Scientist: The target is the DNA mismatch repair protein MutT from Streptomyces.

Target sequence: MSRLHLSPLGFSAQEITAVVELYASNPEYCRAAGEYDPDDVQHEQVASDLRAEVTTDGCEVLLARDQENSVIGLISLLHQHPGDGHPWIAMLIVHGAMQRRGLGRRLADLAEDRFRAAGRDNLRLCVFESMPSSLAFWTTLGWQEVRRGATNEHGRPVIVLQKMLT

Starting binder: MTIDEAIDEIIRLYKKYVDDLEMRVKLVKKFKKFLKENKGNPKLTTEAYKRLAEKFRKELPDKEELLIEFPLFVPLRAY

Modelled complex:
């Protein structure tokens, strides 16, 4: 029932704290990625990483908010990945307390709609091999495996998935 | 060291060590650090990654799937 709306990350202290809470509420993801310690997510590191993302050409970092304007997720979009030229969902995270309510599917749909409106005919993302729940989520949404072999910058193997936009 | 010289060196080493996961991770981090230290302009960073991708495809055509390891600011993750 609740409406979601997306807004560009504004980097207020409150917004950075909200993103820290998104990561801290997803400890399995944090351990799989090797990026943040879920028991000690550092505000300065999160802010620095997000600034690097928003300054990347073709990258959008968007907060997902509910009707009360509370941050319940984050989605990062890359319009043209420099390595493969495809559009990507670079990040999609839902607050751990809000999961299993269809919000991940709704954010995925919003991303697909945005790239479809931009005239793109496909969309890519990756999941960690160590997180079969992520793979199951995306394959249930119609995403298909394209390739394996790559890792994130912490050496964690990933599976590249793709969905054709029609 | 110029950006083109850094790209040449990174591709040479990455090709030599392409089957060594630890070395691949170190090389990606080294290139990202070099760009951070020598770039304040995101457009120049994006251009550097595009030129790296072009040389990578020429030198390592059978390993093109590994190019996604070189995005400067886009972590390889979902949900």
């Amino acid at each position: 029932m609740s409406r979601l709306h997306l807004s560009p990350l504004g980097f207020s202290a409150q917004e950075i704290t909200a993103v820290v809470e998104l990561y801290a509420s997803n400890p399995e993801y944090c351990r799989a990625a090797g990026e943040y310690d879920p028991d000690d997510v550092q505000h300065e590191q999160v802010a620095s990483d997000l600034r690097a993302e928003v300054t990347t050409d073709g990258c959008e970092v968007l907060l997902a908010r509910d009707q009360e304007n509370s941050v319940i997720g984050l989605i990062s979009l890359l319009h043209q990945h420099p390595g493969d030229g495809h559009p990507w969902i670079a990040m999609l995270i839902v607050h751990g307390a809000m999961q299993r309510r269809g919000l991940g599917r709704r954010l995925a749909d919003l991303a697909e709609d945005r790239f479809r409106a931009a005239g793109r005919d496909n969309l890519r993302l990756c999941v960690f091999e160590s997180m079969p729940s992520s793979l199951a989520f995306w394959t249930t949404l119609g995403w298909q495996e394209v390739r394996r072999g790559a890792t994130n910058e912490h050496g964690r193997p990933v599976i590249v998935l793709q969905k054709m936009l029609t | 060291m110029t950006i083109d010289e850094a790209i040449d060196e990174i591709i040479r080493l990455y090709k030599k060590y392409v089957d060594d996961l630890e070395m691949r991770v170190k090389l990606v981090k080294k290139f990202k650090k070099f760009l951070k230290e020598n770039k304040g302009n995101p457009k120049l960073t994006t251009e550097a990654y595009k030129r790296l991708a072009e040389k990578f495809r020429k030198e390592l055509p059978d390993k093109e799937e590994l190019l996604i390891e070189f995005p400067l600011f886009v972590p390889l993750r979902a949900y």

All structures and outcomes here are computed predictions, not measurements. What does R24A do to the binder in the first trial?

Colleague: It is predicted to bind far more weakly. R24, in the binder's second helix, hydrogen-bonds to the backbone of target G149, which alanine's side chain cannot do. The variant has no reliable placement on the target, suggesting that the arginine is an anchor, and R24 stays.

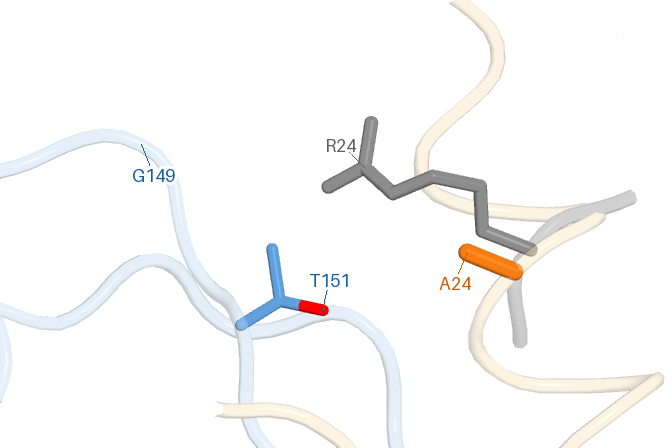
R24A is overlaid on the earlier pose near target G149 and T151, with the old side chain gray, the new one orange and target residues blue. The close-ups each come from a single predicted structure, whose polar contacts are dashed; the text counts only contacts that most of the models share.

Scientist: What about R77G, in the binder's tail loop?

Colleague: Predicted binding is about the same. Arginine rests against target Y29, whereas glycine only grazes Y29, M131 and S134. Binder A78 picks up contacts with target N26, Y29 and I93, which may compensate. The starting design stays.

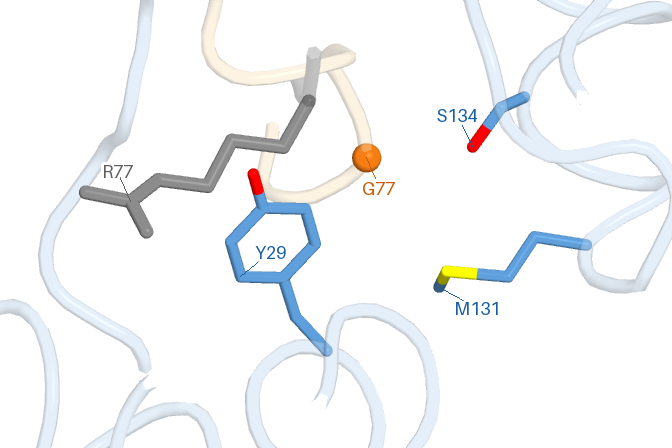
R77G is shown near target Y29, M131 and S134, with the old binder laid onto the new pose.

Scientist: And F73S, earlier in that loop?

Colleague: There is little change in predicted binding. Phenylalanine lies against target E53, and serine hardly reaches it, so the ring seems to contribute little there. The swap is not kept.

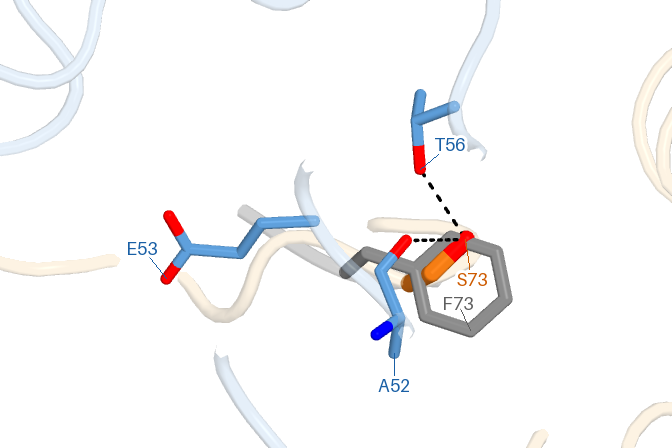
F73S is shown beside target A52, E53 and T56.

Scientist: How does E69N in the fourth helix fare?

Colleague: That variant is predicted to bind more weakly, so E69 stays. Glutamate touches target A150 and hydrogen-bonds to the T151 backbone. The shorter asparagine keeps that bond and adds one to the T151 side chain, but leaves A150. Binder L21 and I68 also lose touch with target T151 and H81, respectively. An added hydrogen bond apparently cannot offset the looser fit.

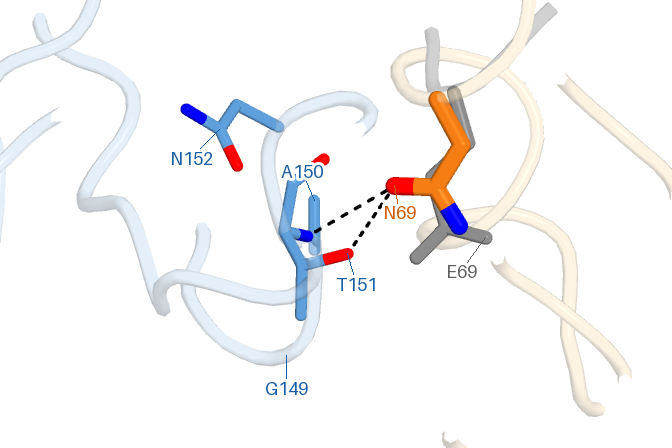
E69N is shown with target G149, A150, T151 and N152.

Scientist: What happens with V28R in the second helix?

Colleague: It is predicted to bind more tightly and becomes the best design so far. Valine makes no consistent contact, while the longer arginine hydrogen-bonds to the backbone of target T151 and N152 and to the T151 side chain. Binder E69 also gains a bond to T151, and binder K50 meets target P82. The benefit may come from securing this target loop.

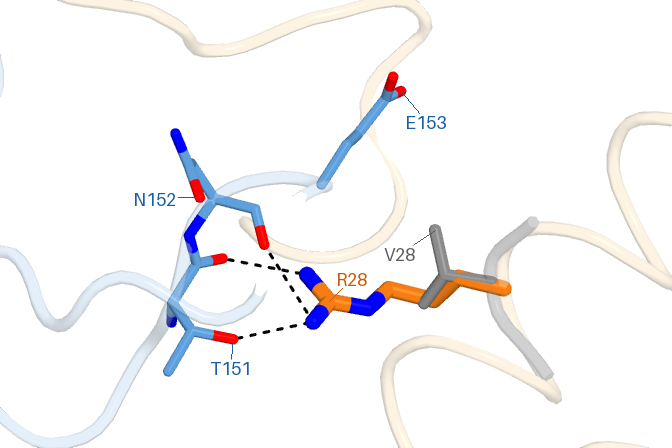
V28R is shown beside target T151, N152 and E153.

Scientist: With R28 in place, what does F73P do?

Colleague: Tighter binding is predicted, and P73 is carried forward. Phenylalanine sits against target E53 and T56, but proline settles on a different patch, formed by H81, W88 and A90. Since serine made no difference earlier, removing the aromatic ring is probably not enough. Proline's constrained backbone and compact nonpolar ring may suit the new site.

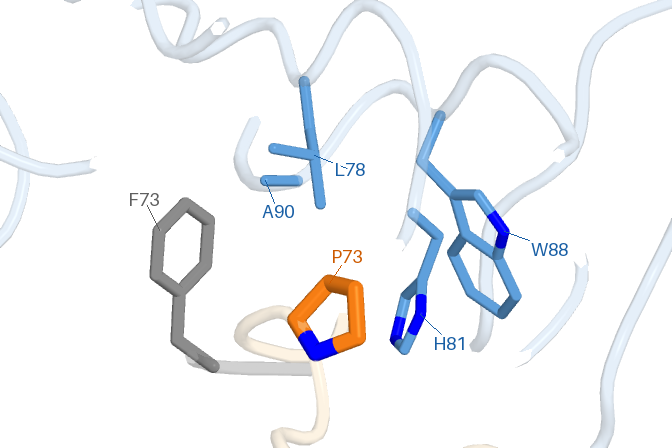
F73P is shown near target H81, W88 and A90, with the old binder laid onto the new pose.

Scientist: How about R57Y in the third helix?

Colleague: The design is expected to bind more weakly, so R57 remains. Arginine hydrogen-bonds to the backbone of target G83, while tyrosine finds no lasting partner. A flexible donor probably reaches that backbone more easily than a rigid ring does.

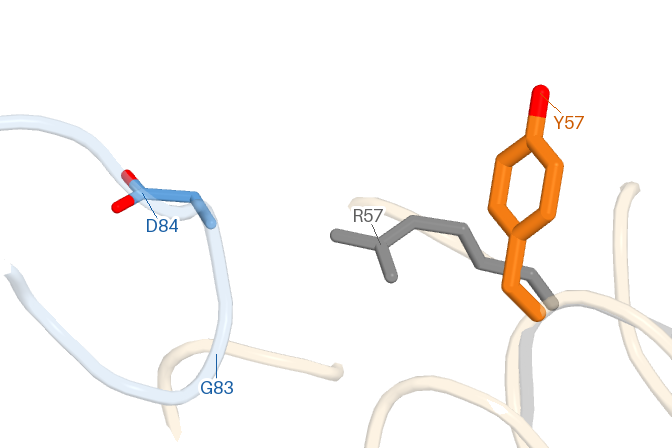
R57Y is shown with target G83 and D84.

Scientist: And L21Y in the second helix?

Colleague: This too is predicted to bind more weakly and is set aside. Leucine touches target T151 and G155, but tyrosine retains only T151, and binder Y79 loses contact with target Q99. The larger ring may fit this loop less well.

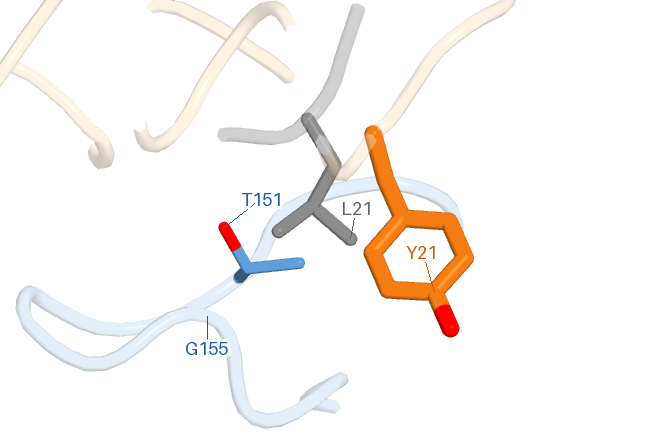
L21Y is shown beside target T151 and G155.

Scientist: What comes of K32N/L66Q/L76W, spanning the second helix, fourth helix and tail?

Colleague: Together they are predicted to bind far more weakly, and none is kept. At binder position 32, a salt bridge to target E153 becomes a hydrogen bond. Binder Q66 bonds to the backbone of target G149, which leucine only brushed. Binder L76 lies against target M91 and L92, whereas tryptophan merely skims Y29. Lost charge pairing or lost nonpolar contact could be responsible, but the trial cannot separate the swaps.

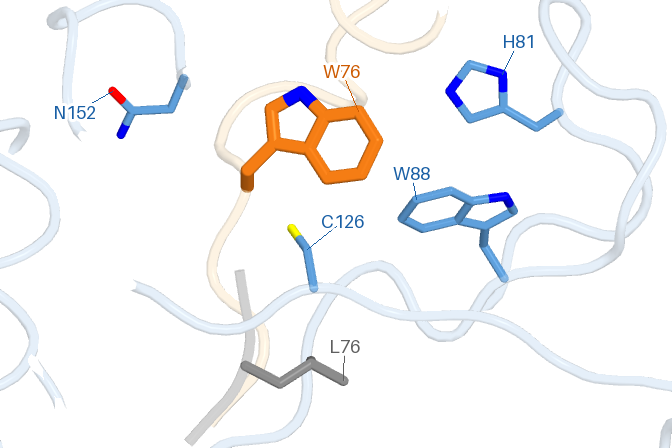
L76W is shown with target H81, W88, C126 and N152, with the old binder laid onto the new pose.

Scientist: What does A53H do in the third helix?

Colleague: Predicted binding weakens, so A53 stays. Alanine touches target G83. Histidine keeps that contact and also meets P82, bonding to its backbone, but binder Y49 and K50 both lose their hold on that proline. The bigger side chain may displace its own neighbours.

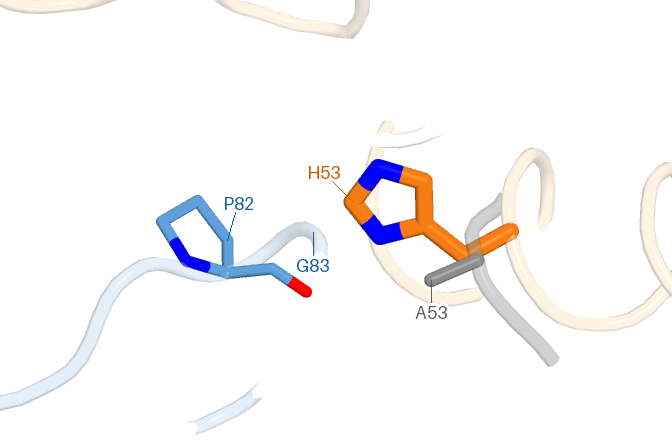
A53H is shown beside target P82 and G83.

Scientist: And P75A/R77G/Y79F, all in the tail?

Colleague: The combination is predicted to bind more tightly, and all three join the best design so far. Binder A75 keeps proline's backbone bond to target Y29 and extends its contact from C126 to V127 and F128. Binder G77 gives up arginine's contacts with target N26, Y29 and M131, and its backbone bonds to W138. Binder F79 trades tyrosine's contacts with target S133 and R100 for N26, Y29, L92, I93 and V94, while retaining Q99. The backbone of binder A78 also bonds to target S134.

Removing the arginine may make room for the phenyl ring on a largely nonpolar patch. Still, R77G alone was neutral in the starting design, and no single swap can take the credit.

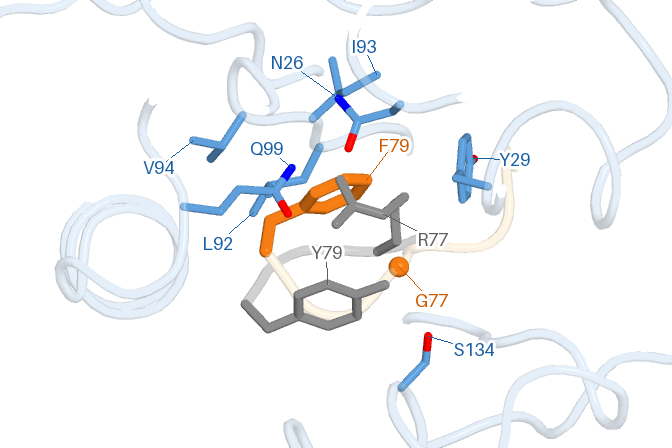
Y79F and R77G are shown among target N26, Y29, L92, I93, V94, Q99 and S134.

Scientist: How does L72Y, near the start of the tail, compare with that?

Colleague: It is predicted to bind about as tightly, so L72 is retained. Both side chains touch target N152, and tyrosine exchanges target V158 for E153. Binder L67 gains target G83 while binder V74 loses target M91, so the changes may balance.

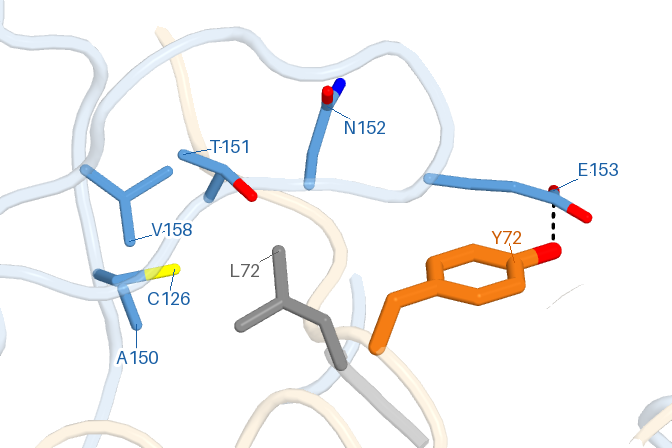
L72Y is shown near target N152, E153 and V158.

Scientist: Back in the second helix, what about R28H?

Colleague: Predicted binding is essentially unchanged, and R28 stays. Histidine loses arginine's bonds to target T151 and N152 and has no persistent contact of its own. Other contacts rearrange: binder F70 gains a backbone bond to target G83, for example, while binder P71 loses one to target H81. Such shifts may compensate, so arginine's own bonds seem dispensable in this design.

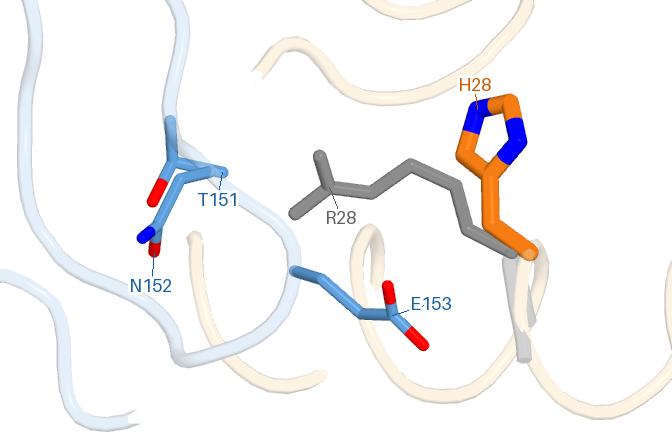
R28H is shown beside target T151, N152 and E153.

Scientist: What does F79L do at the binder's tip?

Colleague: It is predicted to bind more weakly and is dropped. Leucine leaves phenylalanine's patch around target Y29, L92 and I93 and touches F137 instead. Binder A75 also loses its backbone bond to target Y29. Being nonpolar seems insufficient here, and the flat ring may help seat the tail.

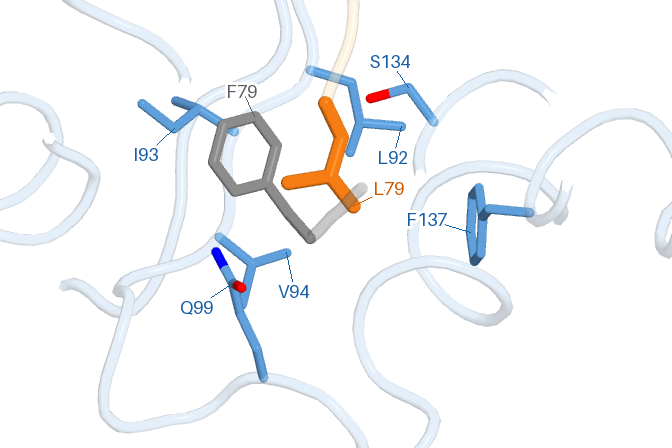
F79L is shown near target L92, I93, V94 and F137, with the old binder laid onto the new pose.

Scientist: And L76Y, in the same loop?

Colleague: Weaker binding is predicted, so L76 remains. Leucine nestles among target I89, M91, L92, L125 and W138, with a backbone bond to C126. Tyrosine moves to target N26, Y29, I93 and M131, hydrogen-bonding to N26 and pairing its backbone with L92. The bonds from binder R24 to target G149 and binder G77 to target W138 disappear. Tryptophan also left leucine's site in the combined trial, which suggests that large rings do not fit.

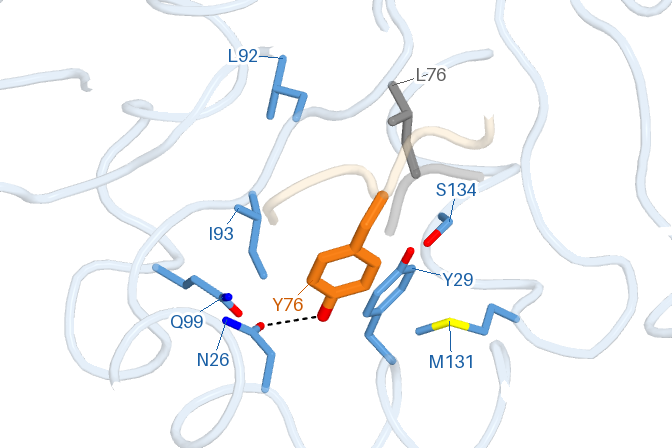
L76Y is shown with target N26, Y29, L92, I93 and M131.

Scientist: What happens with E69R in the fourth helix?

Colleague: The variant is predicted to bind far more weakly, and E69 stays. Glutamate touches target A150 and bonds to both the backbone and side chain of T151. With arginine, the binder has no dependable modelled position. Arginine is longer, oppositely charged and unable to accept hydrogen bonds as glutamate does. Asparagine can accept them, which may explain its milder penalty.

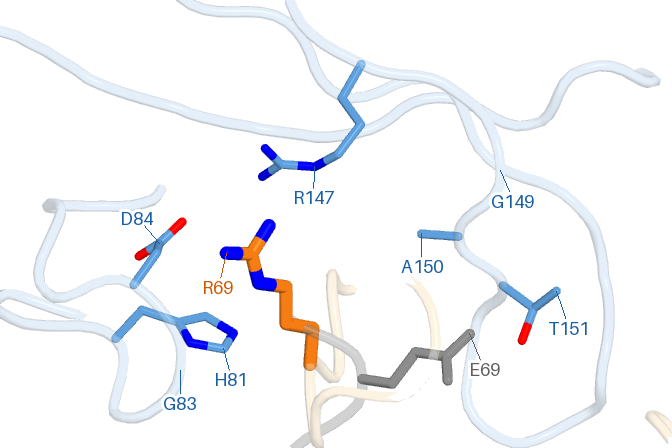
E69R is shown near target R147, G149, A150 and T151.

Scientist: How about P42S/K50F/I68E, across the third and fourth helices?

Colleague: Far weaker binding is predicted, and none is carried forward. Beforehand, binder P42 touches target T55, binder K50 touches target P82, and binder I68 lies against target D84, W88 and A150. The variant cannot be placed with confidence, so its contacts offer no explanation. Glutamate beside the acidic D84 could be unfavourable, but the other swaps may also matter.

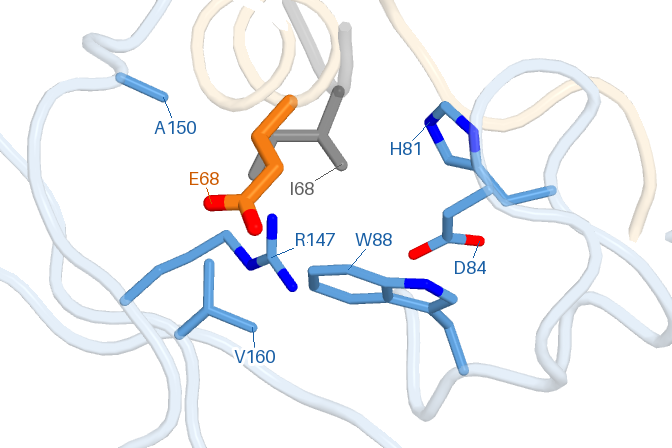
I68E is overlaid on the earlier pose near target D84, W88 and A150.

Scientist: Which design ranks best overall?

Colleague: The one carrying V28R/F73P/P75A/R77G/Y79F, which is predicted to bind far more tightly than the start.

Its sequence: MTIDEAIDEIIRLYKKYVDDLEMRVKLRKKFKKFLKENKGNPKLTTEAYKRLAEKFRKELPDKEELLIEFPLPVALGAF

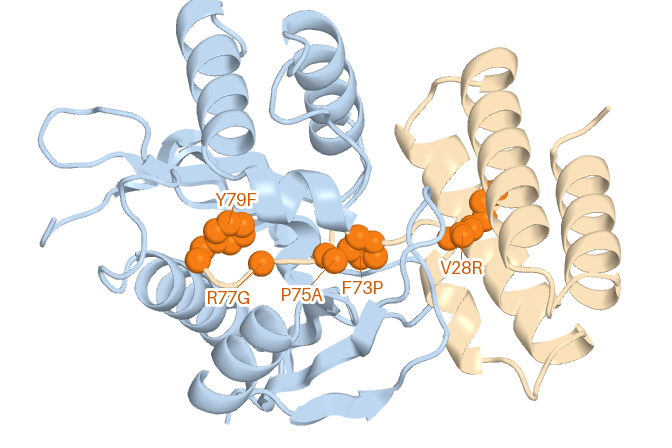
The whole final complex is shown with the target pale blue, the binder pale orange and side chains that differ from the start as orange spheres.

Scientist: So what does this target want from a binder?

Colleague: On the binder's helices, the predictions favor polar side chains that reach the backbone of target loops: R24 for target G149, E69 for target T151 and R57 for target G83. Arginine outranks valine at binder position 28, though histidine does about as well as arginine in the later design.

In the binder's tail, they favor closely fitting nonpolar residues: P73 against target H81, W88 and A90, L76 among target M91, L92 and W138, and F79 beside target Y29 and I93. The small binder residues A75 and G77 accompany these with backbone hydrogen bonds, although their separate contributions are unresolved.

The predictions argue against bulky rings at binder positions 21, 53, 57 and 76, and against trimming R24, shortening E69 or reversing its charge, and replacing the ring of F79 with leucine. Keeping binder K32 charged and I68 nonpolar also looks prudent, but that rests only on combined swaps.